# Changing a nanobody against an HPt domain-containing protein

The target is an HPt domain-containing protein from Mortierellaceae.

Target sequence: MAVELRDDSDNGSDLSRSGSPSPSSPTPSLSNTTSNDGEGIVDHSTFNQLLDLDMEDDDEFSRTLVHNYFEQAQRAFGDMDAAMSASDLLGLSRLGHFLKGSSAQLGLLKVKASCEKLQYYGQGMDAAGQHSSISNEEAENQIRILLIQMRREYDEAETYLKVLYGEQQLEQ

Starting nanobody, numbered sequentially along the chain: EVQLVESGGGLVQAGGSLRLSCAASGSISSKSFMGWYRQAPGKQRVVVASIVDETQVFYSNSVKGRFTISRDNAKNTVYLQMNSLKPEDTAVYYCWLYIIGEPLYWGQGTQVTVSS

Modelled complex:
Amino acid sequence: MAVELRDDSDNGSDLSRSGSPSPSSPTPSLSNTTSNDGEGIVDHSTFNQLLDLDMEDDDEFSRTLVHNYFEQAQRAFGDMDAAMSASDLLGLSRLGHFLKGSSAQLGLLKVKASCEKLQYYGQGMDAAGQHSSISNEEAENQIRILLIQMRREYDEAETYLKVLYGEQQLEQ
Amino acid sequence: EVQLVESGGGLVQAGGSLRLSCAASGSISSKSFMGWYRQAPGKQRVVVASIVDETQVFYSNSVKGRFTISRDNAKNTVYLQMNSLKPEDTAVYYCWLYIIGEPLYWGQGTQVTVSS
Repeated sequence: MAVELRDDSDNGSDLSRSGSPSPSSPTPSLSNTTSNDGEGIVDHSTFNQLLDLDMEDDDEFSRTLVHNYFEQAQRAFGDMDAAMSASDLLGLSRLGHFLKGSSAQLGLLKVKASCEKLQYYGQGMDAAGQHSSISNEEAENQIRILLIQMRREYDEAETYLKVLYGEQQLEQ
Repeated sequence: EVQLVESGGGLVQAGGSLRLSCAASGSISSKSFMGWYRQAPGKQRVVVASIVDETQVFYSNSVKGRFTISRDNAKNTVYLQMNSLKPEDTAVYYCWLYIIGEPLYWGQGTQVTVSS
């Protein structure tokens, strides 16, 4: 199924500016924090909106949504590797667009920002979304470096979120 | 892009039943989840029921056994069957829609009033 959306996704993904539907407070149910209580890794006001969808004293719904994100992100990274091997720049742009939106939903600011750059590089633009006359080869080199950074940012976020849900313990 | 329209609210006597519907207008092209929350006058909102798929449904303790959430994927419509209604169920009921890769969507709400 081809994605018919092309370039107006930036307008639909700006959750950080739009409505704040409910009051929320972080629940420090898990003690282990990474540096700065996850600041810079996860936007807490955004992520707390997801936690607000949980039932009282039950994190299973938000945990399910976060794990669906992990699965989609890992598949997206695999697809990005395949698109790099095929020199499929437009496919890389489409993958960046998709992962940008889902990362924004969880408040993963670094991953979102890197996905936006991937979206632009795949369209032959610079990191700011301006048209550039760089060659496809130059774009691929920039994307290769970006994917390494994006993987590190994702791994940092995945670790933080798993600690938040206490998933260092084996489930039995 | 996607708009949620709730319906089915109204006034009912205690012990009665209502069926709420929430239809999503537009195309849902990827995995999505739906649910309901309610807000009584002067109270904080609370989540009532959520559906991930036909086998993964979640209910608050206050409605377990009385409310049933279901979804018609062909119509992109979520339902909340509310049985054995109590005055404490009086609230504005809102649906929400979470689509992978898109912003969270909220409905405008439908009033449910349960008289004693």

Every structure and binding effect described here is computed rather than measured.

## Tyr98→Asp and Glu102→Tyr

Before I order a binder with Tyr98→Asp and Glu102→Tyr, tell me: do these changes hurt binding?

Yes, predicted binding suffers badly. In the starting binder's CDR3, Tyr98 rests against the target's Leu50, Leu65 and Gln105, while the backbone of Glu102 hydrogen-bonds to Gln105. The variant has no reliable pose. A charged aspartate probably suits the two leucines poorly, but this trial cannot separate the changes.

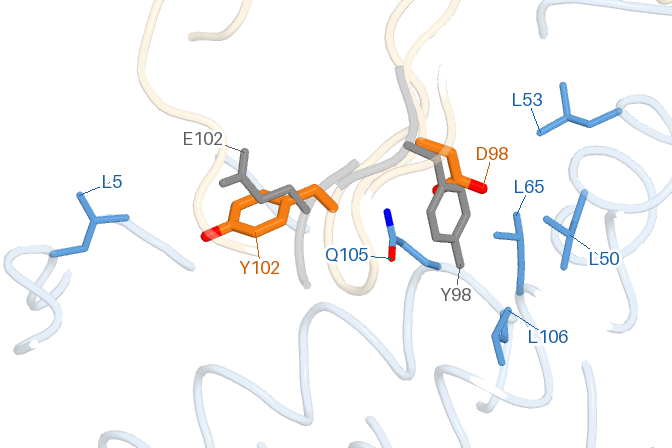
Tyr98→Asp and Glu102→Tyr on the earlier pose near target Leu50, Leu65 and Gln105, with old side chains gray, new ones orange and target residues blue. These views use one predicted model apiece and draw its polar contacts as dashes; the description keeps to bonds found in a majority of the models.

## Phe58→Ile

Would you expect Phe58→Ile to loosen the binder's hold on the target?

Yes, the predicted hold loosens. Phe58, in CDR2, lies against the target's Glu60 and Phe61, and with isoleucine the binder cannot be placed confidently. Both side chains are hydrophobic, so the flat ring itself may matter.

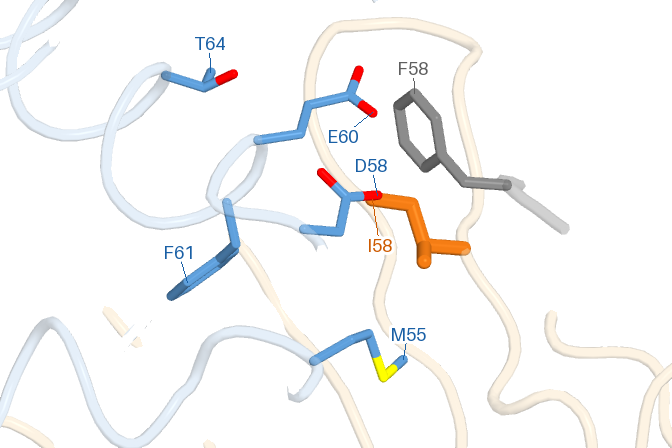
Phe58→Ile with target Met55, Glu60 and Phe61.

## Tyr59→Asp

Does the Tyr59→Asp variant outperform the running best?

No, it is predicted to bind less well. Tyr59, in CDR2, only grazes the target's Met55, yet aspartate leaves the pose uncertain. So faint a contact does not explain the loss.

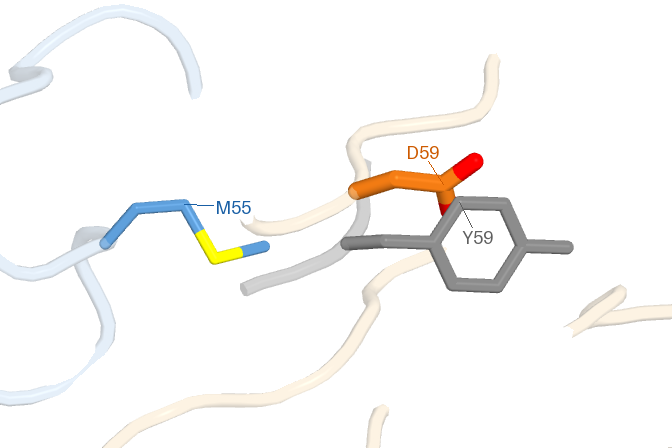
Tyr59→Asp with target Met55.

## Pro103→Gly

Before Pro103→Gly goes on the order sheet, does it hurt binding?

No, it is predicted to help, and the variant becomes the running best. This CDR3 position just brushes the target's Gln105 with either residue, so its contacts offer no explanation. Proline restricts the backbone, and glycine may let the loop settle more comfortably.

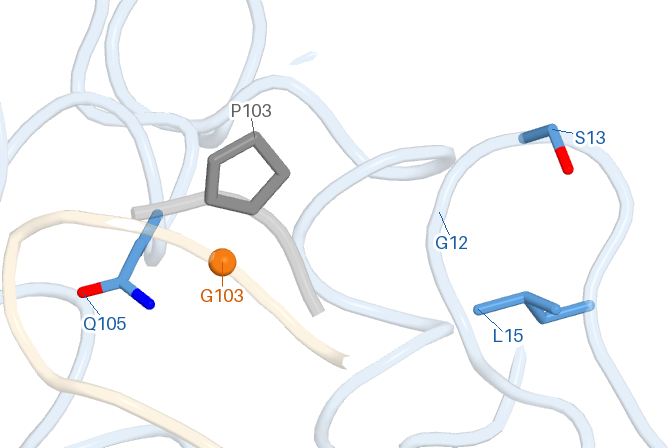
Pro103→Gly with target Gly12, Ser13, Leu15 and Gln105.

## Ser50→His

Would you expect Ser50→His to weaken the binder's grip?

Yes, the modelled grip weakens. Ser50, in CDR2, sits against the target's Phe61. Histidine keeps that contact, reaches the target's Leu53 and Met55, and hydrogen-bonds to the Leu53 backbone. But the pose shifts: binder Val52 loses target Phe61 and Thr64, and binder Phe33 loses target Asn68. The larger side chain seems to gain contacts at its neighbours' expense.

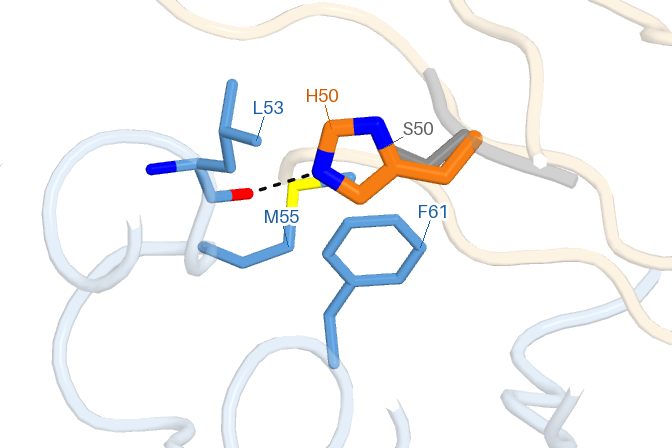
Ser50→His with target Leu53, Met55 and Phe61, the old binder laid onto the new pose.

## Tyr98→Ser and Glu102→Gln

Is it correct to say that Tyr98→Ser with Glu102→Gln outperforms the running best?

No, the pair is predicted to underperform by a wide margin. Ser98 hydrogen-bonds to the target's Gln105 but gives up tyrosine's contacts with Leu50 and Leu65. Binder Glu102 only skims Gln105 in the running best, and Gln102 finds no steady partner.

The binder also moves, its Lys31 and Phe33 losing target Asn68 and its Ile99 losing a backbone hydrogen bond to Gln105. Uncovering the leucines is a plausible cause, though neither change is tested alone.

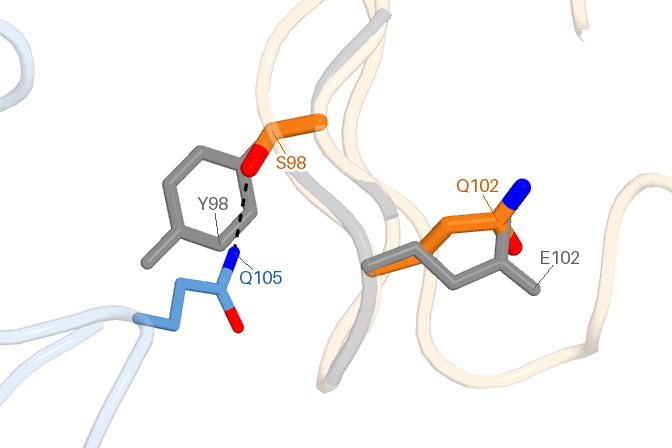
Tyr98→Ser and Glu102→Gln with target Gln105, the old binder laid onto the new pose.

## Ile100→Leu

Before I order Ile100→Leu, tell me: does binding suffer?

No, predicted binding improves greatly, and this change joins Gly103 in the running best. Before the change, Ile100 in CDR3 leans on the target's Gln72. Leucine keeps that contact and adds Asn68 and Tyr69 on the same helix, although binder Leu104 loses target Leu53. Leucine is the same size but branches farther from the backbone, which probably fits this surface better.

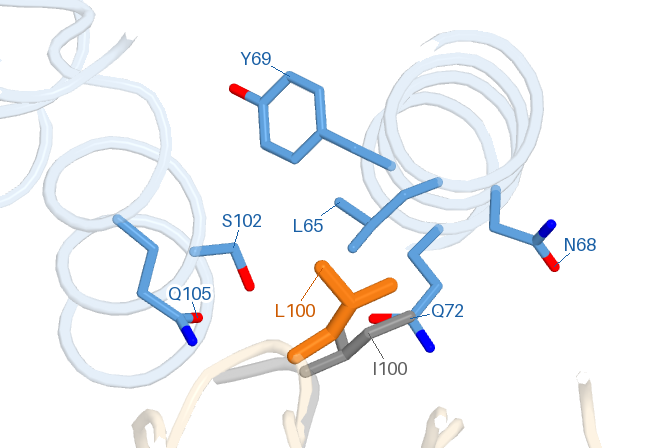
Ile100→Leu with target Asn68, Tyr69 and Gln72, the old binder laid onto the new pose.

## Phe58→Leu

Would you expect Phe58→Leu to loosen the hold?

Yes, the computed hold loosens sharply. Leucine retains phenylalanine's contacts with the target's Glu60 and Phe61 and adds Met55, while binder Gln56 gains a hydrogen bond to Glu60. However, the pose shifts, separating binder Ser50 from target Phe61 and binder Leu100 from target Tyr69. Taken with the isoleucine trial, this suggests that the aromatic ring helps seat the whole binder.

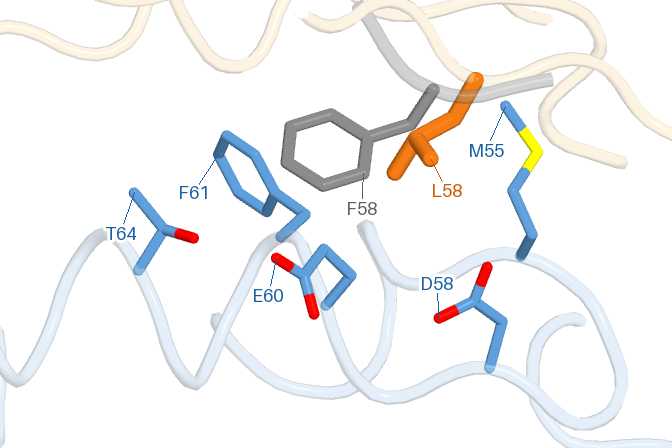
Phe58→Leu with target Met55, Glu60 and Phe61.

## Phe33→Ala

Does the Phe33→Ala variant bind better than the running best?

No, it falls behind in the prediction. Phe33, in CDR1, spans the target's Phe61, Leu65 and Asn68. Alanine still meets the first two but not Asn68, and in the altered pose binder Lys31 loses its hydrogen bond to Asn68 too. A methyl group appears too small to cover this stretch of helix.

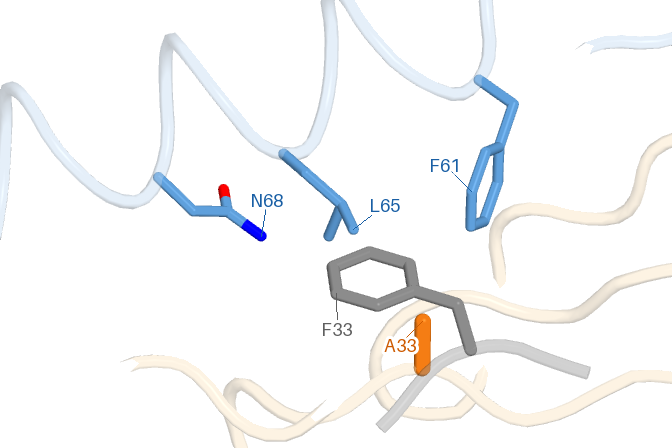
Phe33→Ala with target Phe61, Leu65 and Asn68.

## Leu104→Val

Before Leu104→Val goes on the order sheet, does it hurt binding?

No, its predicted effect is essentially neutral, and the running best keeps leucine. By now Leu104, in CDR3, makes only glancing contact with the target's Gln105, and valine makes no lasting contact. The pose adjusts, bringing binder Tyr98 against target Leu53. Position 104 seems to contribute little here.

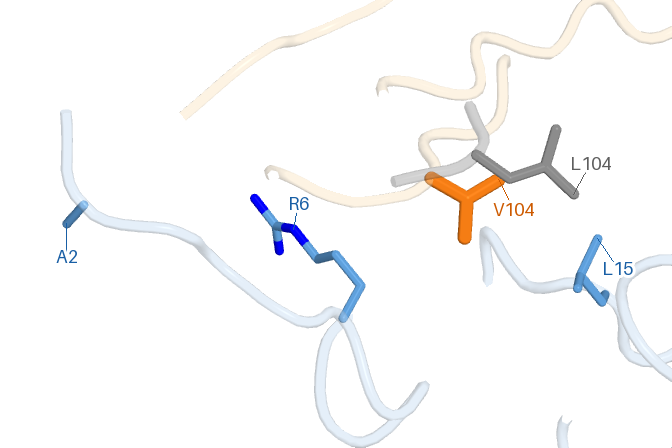
Leu104→Val with target Ala2, Arg6 and Leu15.

## Gln56→Arg and Gly101→Pro

Would you expect Gln56→Arg together with Gly101→Pro to loosen the hold?

No, the predicted hold tightens, and both changes enter the running best. Position 56, in CDR2, only brushes the target's Thr64 before and after. In CDR3, Pro101 preserves glycine's backbone hydrogen bond to target Gln105 and also nestles against the target's Phe98, Gly101 and Ser102.

As the pose shifts, binder Phe58 gains target Met55, and binder Leu100 gains target Ser102 and Gln105. The binder's Lys31, Val47 and Tyr98 lose their links to the target's Asn68, Asp54 and Gln105, respectively. Proline's ring may add useful surface and stiffen the loop, but the gain can be credited only to the pair.

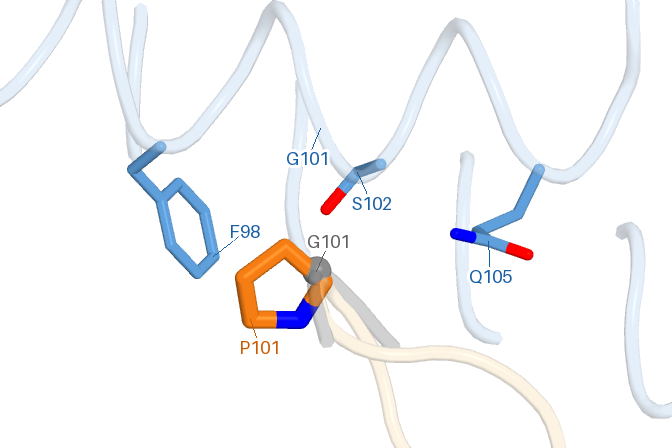
Gly101→Pro with target Phe98, Gly101, Ser102 and Gln105.

## Gly103→Asp

Is it correct to say that the Gly103→Asp variant outperforms the running best?

No, it is predicted to bind far less well. Like glycine, aspartate hardly meets the target's Gln105, but the pose changes. Binder Pro101 loses its backbone hydrogen bond to Gln105, while binder Ile99 gains one and Leu100 reaches target Leu65. These trades do not clearly account for so large a loss. Since glycine also beats proline here, the loop may depend on its backbone freedom.

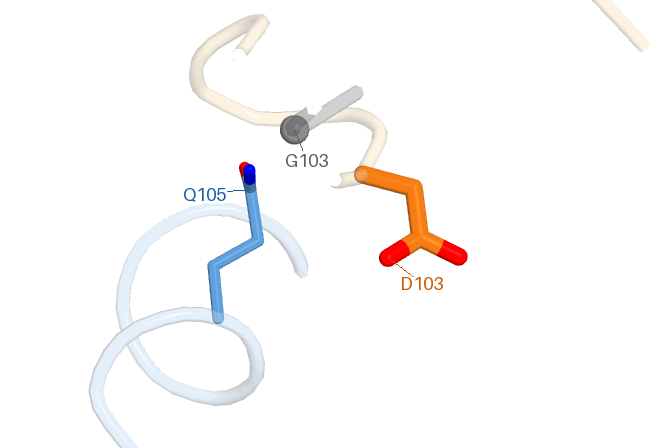
Gly103→Asp with target Gln105.

## Tyr59→Trp

Before I order Tyr59→Trp, tell me: does it hurt binding?

Yes, predicted binding suffers. Tryptophan grazes the target's Met55 just as tyrosine does, and the binder shifts position. The contacts reveal no cause, but keeping an aromatic ring is evidently not enough.

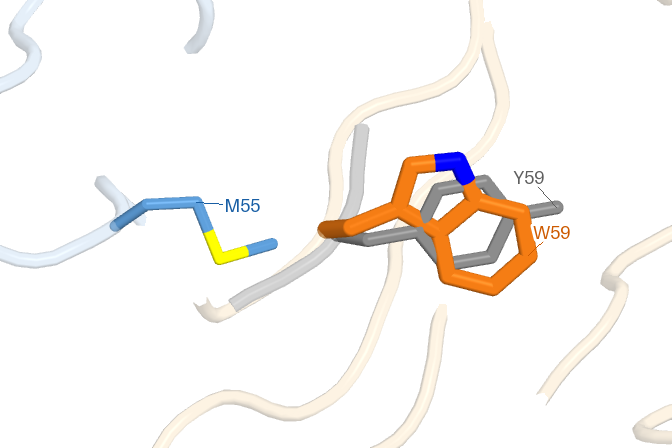
Tyr59→Trp with target Met55, the old binder laid onto the new pose.

## Tyr59→Glu

Would you expect Tyr59→Glu to slacken the binder's hold?

Yes, the modelled hold slackens. The faint contact with target Met55 remains, but the pose moves. Binder Val52 loses target Phe61 and Thr64, and binder Phe58 loses Met55, although binder Leu100 gains target Leu106. With aspartate, tryptophan and glutamate all faring worse, tyrosine may work indirectly by supporting CDR2.

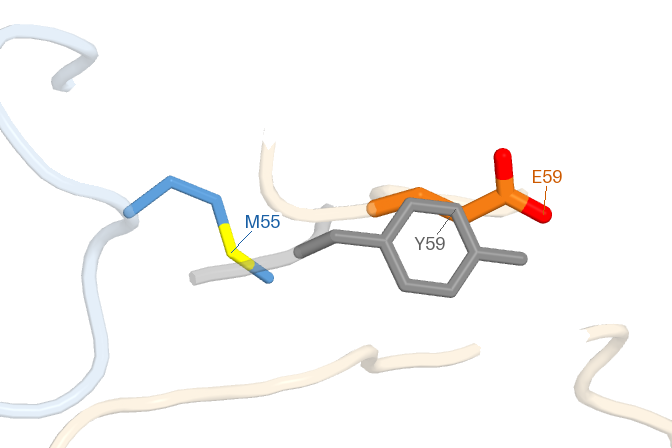
Tyr59→Glu with target Met55.

## Tyr98→Val and Gly103→Ala

Does Tyr98→Val with Gly103→Ala outperform the running best?

No, the pair is predicted to fall far short. In the running best, Tyr98 covers the target's Leu50 and Leu65, and Gly103 just skims Gln105. The variant yields no dependable pose. Valine may be too short for the leucines, alanine may restrict the loop, or both.

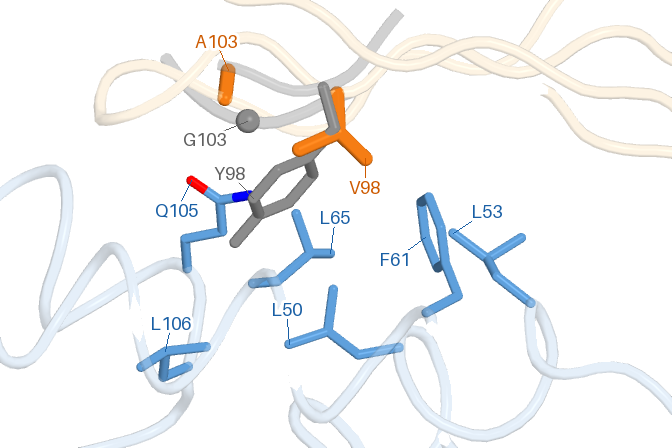
Tyr98→Val and Gly103→Ala with target Leu50, Leu65 and Gln105.

## What this target wants

The overall best design carries Gln56→Arg, Ile100→Leu, Gly101→Pro and Pro103→Gly. It is predicted to bind far better than the starting nanobody, with a confidently modelled interface.

Its sequence: EVQLVESGGGLVQAGGSLRLSCAASGSISSKSFMGWYRQAPGKQRVVVASIVDETRVFYSNSVKGRFTISRDNAKNTVYLQMNSLKPEDTAVYYCWLYILPEGLYWGQGTQVTVSS

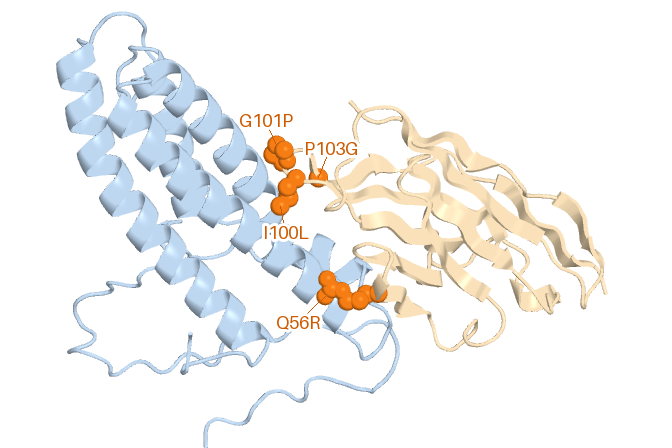
The final complex, with the target pale blue, the binder pale orange and the side chains that differ from the start as orange spheres.

The predictions favor aromatic cover for the target's hydrophobic helical surface. The binder's Phe33, Phe58 and Trp96 gather around target Phe61, alongside a small Ser50 and Val52. Binder Tyr98 covers target Leu50 and Leu65, and Val47 meets target Leu53 and Met55. Val47, Val52 and Trp96 are never varied, and Tyr98 changes only in pairs, so their requirements are less certain.

In CDR3, the predictions favor leucine at 100, against target Tyr69, Gln72, Ser102 and Gln105, and a flexible glycine at 103. Binder Pro101, supported only in combination with Arg56, lies against target Phe98, and the backbones at binder positions 101 and 102 hydrogen-bond to Gln105. Position 104 tolerates valine.

The predictions disfavor shrinking Phe33 or Tyr98, replacing Phe58 with a branched aliphatic residue, enlarging Ser50 to histidine, putting aspartate at 103, and exchanging Tyr59 for an acid or tryptophan. A new contact or hydrogen bond is a poor bargain when it comes with the loss of the packing around it.